# Antibody Fv variants against a 4Fe-4S Mo/W bis-MGD-type domain-containing protein

The target is a 4Fe-4S Mo/W bis-MGD-type domain-containing protein from the Terrabacteria group.

Target sequence: MSSNERKVTCLVCPRGCIMTVTSDLKVSGNFCARGIPYALQEVKEPKRNLTYVVKVAGKETPLPVRTDEMIAKHLIPEVVKILRQTVVQAPVAFNAVIIENVLGTGVNIISSAELK

Starting Fv, numbered sequentially along each chain: VH: QVQLVQSGAEVKKPGASVKVSCKASGYTNSDLPAHWVRQAPGQGLEWMGRIIPELGETKYAPRLQDRVTMTRDTSTSTVYMELSSLRSEDTAVYYCARRGVLPRLYWGQGTTVTVSS VL: DVVMTQSPLSLPVTLGQPASISCKSSQSLLSSNGRTLLNWFQQRPGQSPRRLIYEASKRVSGVPDRFSGSGSGTDFTLKISRVEAEDVGVYYCMQELQFPHTFGQGTRLEIK

In silico complex, binder last:
């Protein structure tokens, strides 16, 4: 397809602009100015928000969790591995830190729900 | 209950090595980081390094990086710290600390290492 | 290395009175993600350390609410609103922004 271009889907907002980044780091196809730094970050080091669940001791219903900042895409499989083995006990407040500084990234895993 | 049980006290001569173990029992997430911290008699705390057991990835304090090795056995929920070329100033209590959820830190009971001639 | 400096190093306190411990870092502990990576630990006589506070002001679950942390940048404070006999021990601040992680010298809290 494109020989010197990368296509990047903007995740800044629900618009989902399809942008093009050239090998000389020119960005086009963005609707707003925030698309430019996003596209440049994506070609250098892609980052994502992560949502997942963790087990709750003594209960069948898991607790939803998320990253509180974007995390490097290549680390997500390892973070998921950690979350699959994670068990929490009630109570847990909304936005409580479940795992701090996951894998040394400076990103916390926080609760997306209250667990009584 | 989560417990970290460390190996027993050691008496070593200068130049020897020591390997301290720290086994987690009860609920733990064996993939969360483990840290080693030591405390010389009457002194404060010194961070030695940490290991991420899932990755086997380590970071060491630069003062110690030539002499310290941290390893793990994830099947037994055990982490190890080995310190080589022991000196009298390495006499200390050695603690392991493991991260838990709800940013708890679980601490072992400490292992006294005495280096004397 | 980031140098952590505590004051006072010895803190005699009357039971029931407040106590305040200062910690200063040689550089800002604010991470690029906006978090302040400063911890407070307590070590009671003859015991392993225990963490009281993380991210400068967040109390670890199970820590009594008489303990509070505050501060930002390079200046941090641990406060005990009413000192109890069980609070005797040595208190350490620790930064985890950079490797190696570094502790303050410790503040020995004693009942007078």
């Amino acid at each position: 397809m494109s020989s010197n271009e990368r296509k990047v889907t903007c995740l800044v907002c629900p618009r989902g602009c399809i942008m093009t980044v050239t090998s000389d780091l020119k960005v086009s196809g963005n609707f707003c100015a925030r698309g430019i730094p996003y596209a440049l970050q994506e070609v250098k080091e892609p980052k994502r928000n992560l949502t997942y669940v963790v087990k709750v001791a003594g209960k069948e219903t898991p607790l939803p969790v998320r990253t509180d900042e974007m995390i490097a895409k290549h680390l997500i499989p390892e973070v998921v591995k950690i979350l699959r083995q994670t068990v929490v006990q009630a109570p847990v407040a909304f936005n409580a830190v479940i795992i701090e500084n996951v894998l040394g990234t400076g990103v916390n895993i926080i609760s997306s729900a209250e667990l009584k | 209950q989560v417990q970290l049980v460390q190996s027993g006290a050691e008496v070593k001569k200068p130049g020897a090595s020591v390997k301290v173990s720290c086994k987690a029992s009860g609920y733990t997430n064996s993939d969360l980081p483990a840290h080693w911290v030591r405390q010389a008699p009457g002194q404060g705390l010194e961070w030695m390094g940490r290991i991420i057991p899932e990755l086997g990835e380590t970071k060491y304090a630069p003062r110690l990086q030539d002499r310290v090795t941290m390893t793990r056995d994830t099947s037994t929920s055990t982490v190890y710290m080995e310190l080589s070329s022991l000196r009298s100033e390495d006499t200390a209590v050695y603690y392991c600390a493991r991260r838990g959820v709800l940013p708890r830190l679980y601490w072992g009971q400490g292992t006294t290492v005495t280096v004397s001639s | 290395d980031v140098v952590m400096t505590q004051s006072p190093l010895s803190l005699p306190v009357t039971l029931g009175q407040p106590a305040s411990i200062s910690c200063k870092s040689s550089q800002s502990l604010l991470s690029s993600n906006g978090r302040t990576l400063l911890n407070w630990f307590q070590q009671r006589p003859g015991q392993s350390p225990r963490r009281l506070i993380y991210e400068a002001s967040k109390r670890v679950s199970g820590v009594p609410d008489r303990f509070s942390g505050s501060g930002s940048g390079t200046d941090f404070t641990l406060k005990i609103s009413r000192v109890e006999a069980e609070d005797v021990g040595v208190y350490y601040c620790m930064q985890e922004l950079q490797f190696p992680h570094t502790f303050g010298q410790g503040t020995r809290l004693e009942i007078k």

All structures and binding effects are predicted by computation, and none is measured experimentally.

## 1. Light Asn33Leu

Light Asn33, in CDR-L1, rests against target Glu69 and hydrogen-bonds to the Gly106 backbone. The candidate scores below the starting design. No reliable pose emerges, but leucine cannot form that side-chain hydrogen bond, which may explain the loss.

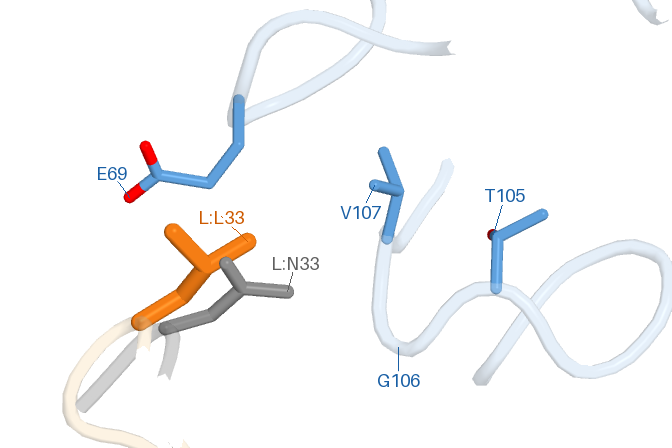
Light Asn33Leu overlaid on the earlier pose near target Glu69 and Gly106, with the old side chain gray, the new one orange and target residues blue. Here and below, any dashes link polar atoms that lie close in one sampled model; the text goes by what most predictions agree on, which may be fewer bonds.

## 2. Heavy Glu54Leu

Heavy Glu54, in CDR-H2, forms a salt bridge with target Lys81 but sits near the like-charged Glu78. The mutation gives a large predicted gain and is carried forward. Leucine lies against target Glu78, Lys81 and Ile82, suggesting that relieved repulsion and nonpolar contact with this helix outweigh the salt bridge.

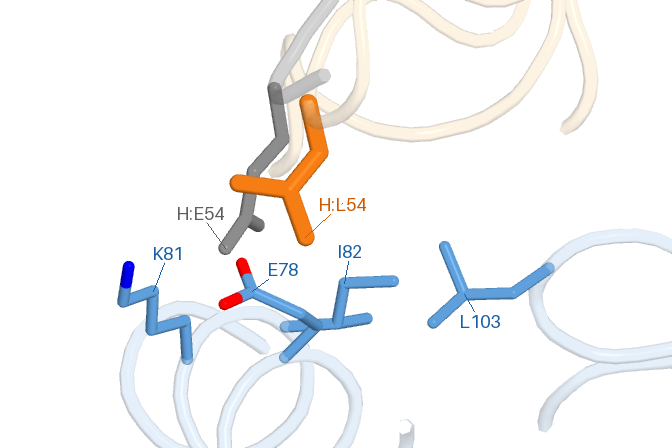
Heavy Glu54Leu beside target Glu78, Lys81 and Ile82.

## 3. Heavy Ser30Lys

Heavy Ser30, in CDR-H1, only grazes target Gln85. The candidate scores about level with the best design so far and is not kept. Lysine makes the same marginal contact, so the position probably contributes little.

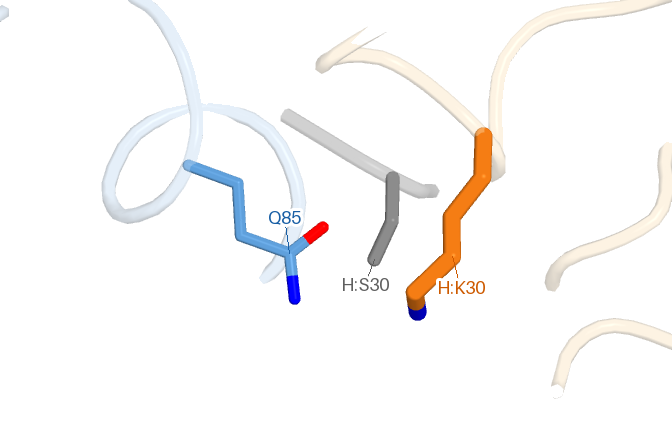
Heavy Ser30Lys near target Gln85.

## 4. Heavy Leu102Gly and light Arg35Tyr

Heavy Leu102, in CDR-H3, contacts target Val92 and shares a backbone hydrogen bond with Ile98. Light Arg35, in CDR-L1, forms a salt bridge with target Asp68 and bonds to the Gly106 backbone. The candidate greatly underperforms the best design so far in silico. Its placement is uncertain, and either mutation could be responsible.

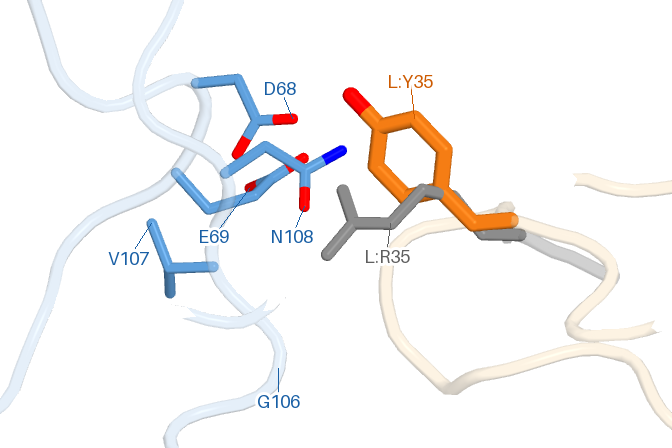
Light Arg35Tyr overlaid on the earlier pose near target Asp68 and Gly106.

## 5. Light Arg35Tyr

Here only light Arg35, the partner of target Asp68 and Gly106, changes. The result is a predicted loss against the best design so far. Tyrosine touches and hydrogen-bonds to target Asp68, but this apparently cannot replace the salt bridge and backbone bond. The larger loss in candidate 4 suggests that heavy Leu102Gly adds its own cost.

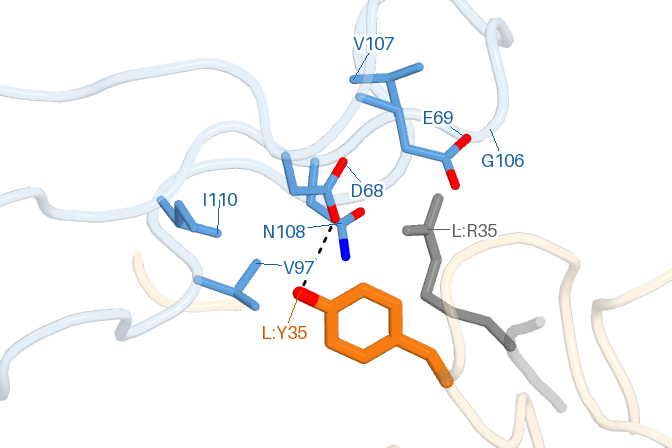
Light Arg35Tyr among target Asp68, Gly106 and Asn108.

## 6. Heavy Asn29Asp/Asp31Tyr/Leu55Pro/Leu102Asn

In CDR-H1, Asn29 hydrogen-bonds to target Thr86 and the Ile82 backbone, and heavy Asp31 to target Gln85. Heavy Leu55, in CDR-H2, covers target Glu78 and Leu103, while heavy Leu102 engages target Val92 and Ile98. By the model, the candidate is far less likely to bind than the best design so far. It lacks a dependable pose, and the four effects cannot be separated.

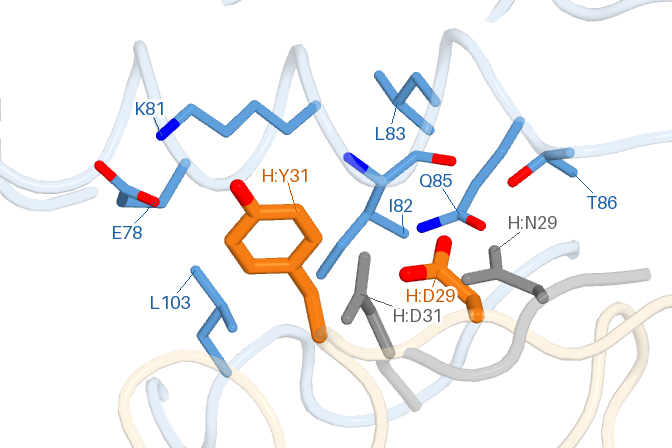
Heavy Asn29Asp/Asp31Tyr overlaid on the earlier pose near target Ile82, Gln85 and Thr86.

## 7. Heavy Leu54Pro/Leu55Ile/Arg99Lys and light Arg35Gly

Both heavy leucines lie on the target helix around Glu78. Heavy Arg99, in CDR-H3, pairs with target Glu100, and light Arg35 with target Asp68. The candidate is inferior by the score to the best design so far. Heavy Lys99 keeps the salt bridge, but Pro54 and Ile55 merely brush the target, light Gly35 loses steady contact, and hydrogen bonds from CDR-H1 disappear. Any of these losses may contribute.

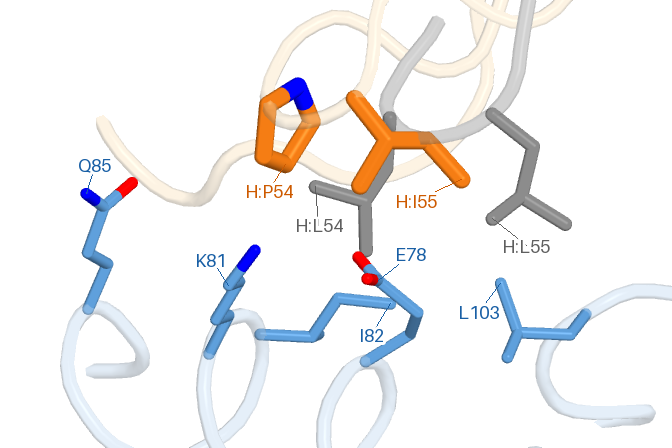
Heavy Leu54Pro/Leu55Ile beside target Glu78, Ile82 and Leu103.

## 8. Heavy Arg99His and light Arg35Leu

These arginines form salt bridges with target Glu100 and Asp68, respectively. The candidate scores far below the best design so far and cannot be placed reliably. Losing the charge facing target Asp68 plausibly contributes, as in candidate 5.

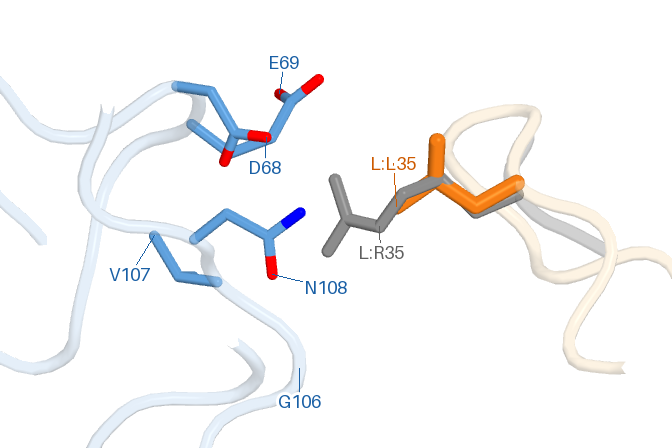
Light Arg35Leu overlaid on the earlier pose near target Asp68 and Gly106.

## 9. Heavy Asn29His and light Arg35Lys

Heavy Asn29 meets target Ile82, Gln85 and Thr86, and light Arg35 holds target Asp68 and Gly106. This candidate outperforms the best design so far in silico, and both mutations are retained. Both new residues preserve the polar contacts. Histidine also fits against target Ile82 and Thr86, and heavy Tyr27 now touches target Val87 and bonds to its backbone. Closer CDR-H1 packing may help, although neither mutation is tested alone.

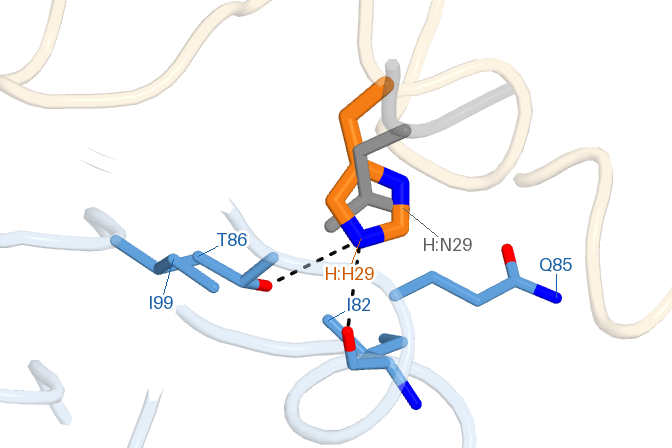
Heavy Asn29His beside target Ile82, Gln85 and Thr86.

## 10. Heavy Pro103Leu and light Glu96Asp

Heavy Pro103, in CDR-H3, sits against target Val97 and Glu100, and light Glu96, in CDR-L3, places a like charge near the latter. A large predicted loss follows relative to the best design so far. Both positions keep their contacts, while heavy His29 withdraws from target Ile82. These modest shifts do not explain the size of the loss.

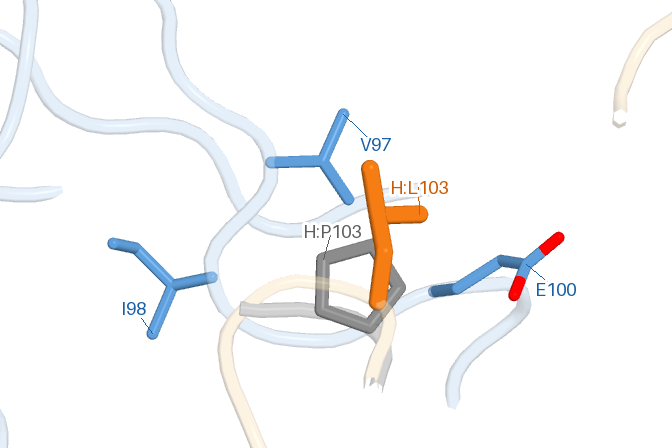
Heavy Pro103Leu beside target Val97 and Glu100.

## 11. Heavy Leu32Trp/Pro103Asn and light Asn33Arg/Tyr54Asn

Heavy Leu32, in CDR-H1, contacts target Ile82 and Ile99, and light Asn33 meets target Glu69 and Gly106. Heavy Pro103 rests on target Val97 and Glu100, which light framework Tyr54 only skims. The candidate is far inferior by the score to the best design so far.

Light Arg33 and Asn54 form new hydrogen bonds, but the arginine approaches the like-charged target Lys47. Heavy Trp32 loses target Ile82, and heavy Asn103 makes little contact. Poorer packing and repulsion may outweigh the added bonds.

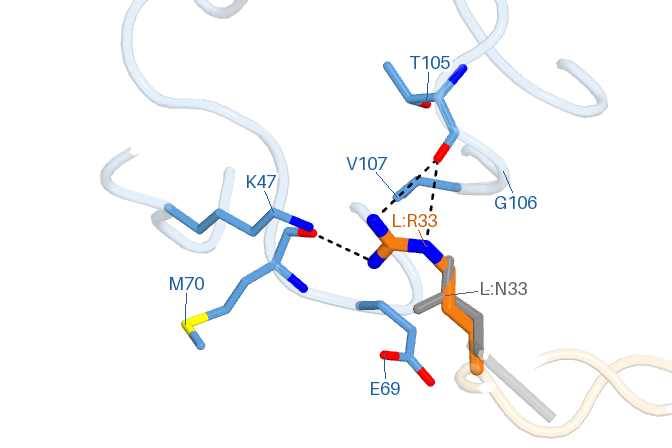
Light Asn33Arg among target Lys47, Glu69, Met70 and Thr105.

## 12. Heavy Asp31Arg/Val101Ile

At this stage heavy Asp31 scarcely reaches target Gln85, and heavy Val101, in CDR-H3, lightly touches target Thr86, Val87, Ile98 and Ile99. The candidate scores below the best design so far. Arginine bonds to target Gln85 and isoleucine contacts Thr86, but heavy His29 loses target Ile82. The larger side chains may displace useful neighboring contacts.

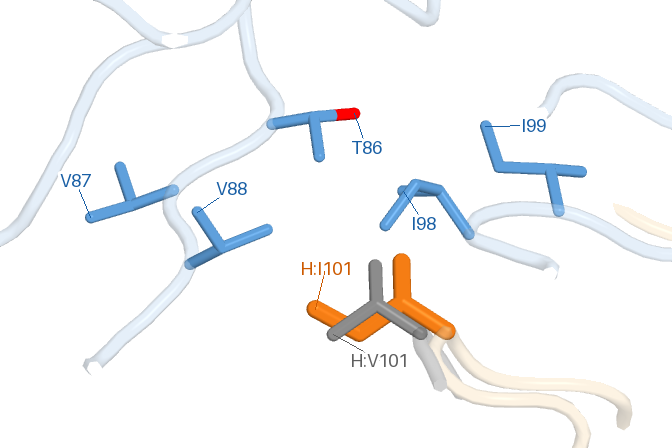
Heavy Val101Ile among target Thr86, Val87 and Ile98.

## 13. Heavy Pro103Lys

Heavy Pro103, which lies against target Val97 and Glu100, changes alone. Binding is much less likely, by the model, than for the best design so far. The Fv adopts a different pose, with lysine forming a salt bridge to target Glu69. The original site probably accommodates a long side chain poorly.

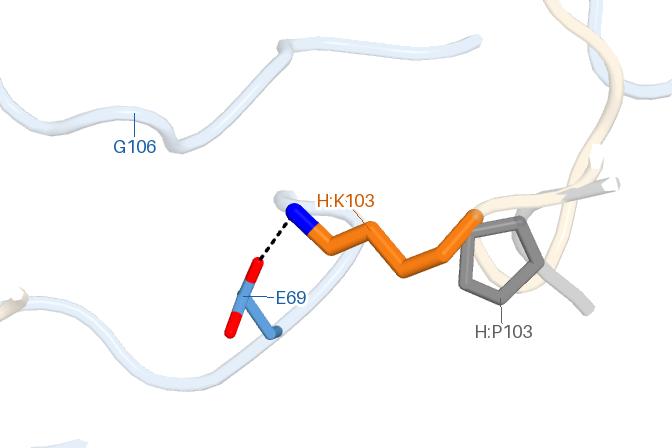
Heavy Pro103Lys near target Glu69 and Gly106, with the old binder overlaid on the new pose.

## 14. Heavy His29Ser and light Lys35Arg

Heavy His29 engages target Ile82, Gln85 and Thr86, and light Lys35 holds target Asp68 and Gly106. In silico, the candidate underperforms the best design so far. Arginine keeps those light-chain contacts and adds a salt bridge to target Glu69, whereas serine hardly reaches the helix and heavy Tyr27 loses target Val87. Reduced CDR-H1 contact is the likelier cause.

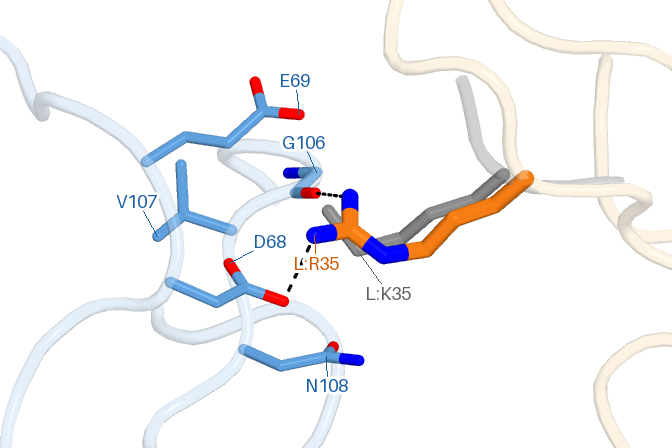
Light Lys35Arg beside target Asp68, Glu69 and Gly106.

## 15. Heavy His29Asn/Arg99Glu/Pro103Gly and light Glu96Ser

Heavy His29 contacts target Ile82, Gln85 and Thr86. The others surround target Glu100: heavy Arg99 forms a salt bridge, heavy Pro103 rests against it, and light Glu96 presents a like charge. The candidate scores above the best design so far, and all four mutations are kept.

Heavy Asn29 retains only the bond to target Thr86, heavy Glu99 gives up the salt bridge, and heavy Gly103 and light Ser96 make little or no contact. However, heavy Val101 and Leu102 now pack against target Ile98, with the leucine also reaching Val92. Glycine may let CDR-H3 settle onto this nonpolar patch while serine removes a repulsion, but neither effect is isolated.

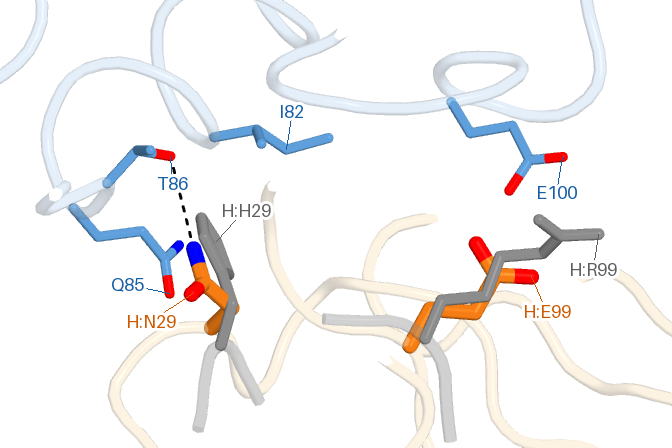
Heavy His29Asn/Arg99Glu with target Ile82, Thr86 and Glu100.

## 16. Heavy Asn29Tyr/Leu32Tyr/Leu102Phe and light Glu55Thr

Heavy Asn29 bonds to target Thr86, heavy Leu32 contacts target Ile82, and heavy Leu102 engages target Val92 and Ile98. Light Glu55, in CDR-L2, bonds to target Asn108 and lies near Glu100. The predicted loss against the best design so far is large. Three aromatic replacements could crowd the interface, but there is no trustworthy pose to confirm this.

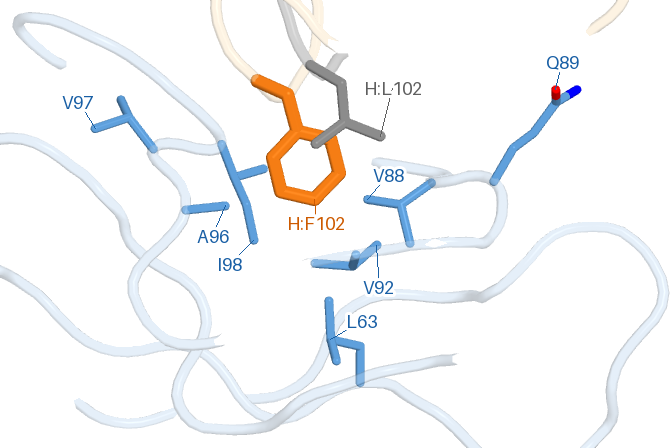
Heavy Leu102Phe among target Val88, Val92 and Ile98.

## 17. Heavy Asn29Leu/Ser30Ala/Glu57Asp/Leu102Gly

Heavy Asn29 bonds to target Thr86, and heavy Leu102 holds target Val92 and Ile98. Heavy Ser30 and the CDR-H2 residue Glu57 have little or no contact. The candidate scores far below the best design so far, and its pose is unresolved. Removing the asparagine's hydrogen-bonding group and the leucine's nonpolar side chain is a plausible cause.

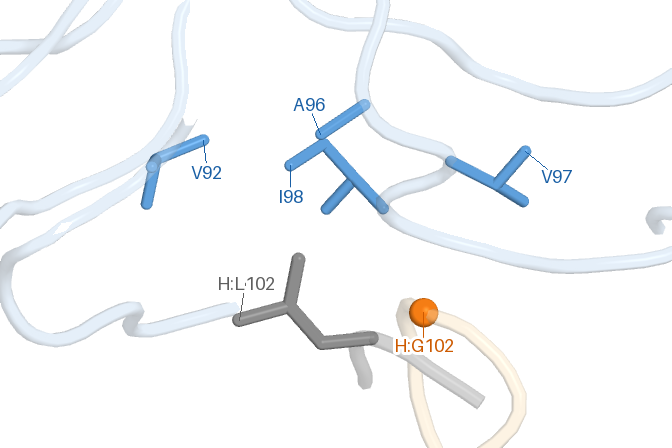
Heavy Leu102Gly overlaid on the earlier pose near target Val92 and Ile98.

## Final design and predicted preferences

Candidate 15 is the best overall and scores far above the start. It differs from it by heavy Glu54Leu/Arg99Glu/Pro103Gly and light Arg35Lys/Glu96Ser, and its interface is predicted with confidence.

Final sequence: VH: QVQLVQSGAEVKKPGASVKVSCKASGYTNSDLPAHWVRQAPGQGLEWMGRIIPLLGETKYAPRLQDRVTMTRDTSTSTVYMELSSLRSEDTAVYYCAREGVLGRLYWGQGTTVTVSS VL: DVVMTQSPLSLPVTLGQPASISCKSSQSLLSSNGKTLLNWFQQRPGQSPRRLIYEASKRVSGVPDRFSGSGSGTDFTLKISRVEAEDVGVYYCMQSLQFPHTFGQGTRLEIK

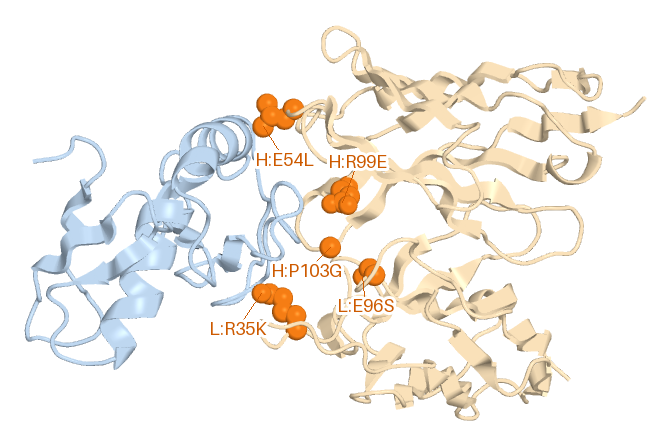
The final complex, with the target pale blue, the binder pale orange and side chains that differ from the start as orange spheres.

The predictions favor nonpolar heavy-chain contact with two target patches. Heavy Leu32, Ile52, Leu54 and Leu55 cover the region of target Glu78, Ile82 and Leu103, with the clearest evidence for leucine over glutamate at 54. Heavy Val101 and Leu102 cover target Ile98 and Val92, and the leucine adds a backbone hydrogen bond. Every candidate replacing it shows a large predicted loss, though always alongside other mutations.

Around these patches, the model favors a positive residue at light 35 facing target Asp68, asparagine at light 33 for the target Gly106 backbone, and asparagine or histidine at heavy 29 for target Thr86. Light Arg51 pairs with target Glu100, while the salt bridge from heavy 99 is dispensable in the final combination.

The predictions argue against uncharged residues at light 35, leucine at light 33, and side chains larger than proline at heavy 103. They also disfavor new hydrogen bonds or salt bridges that come at the expense of existing packing.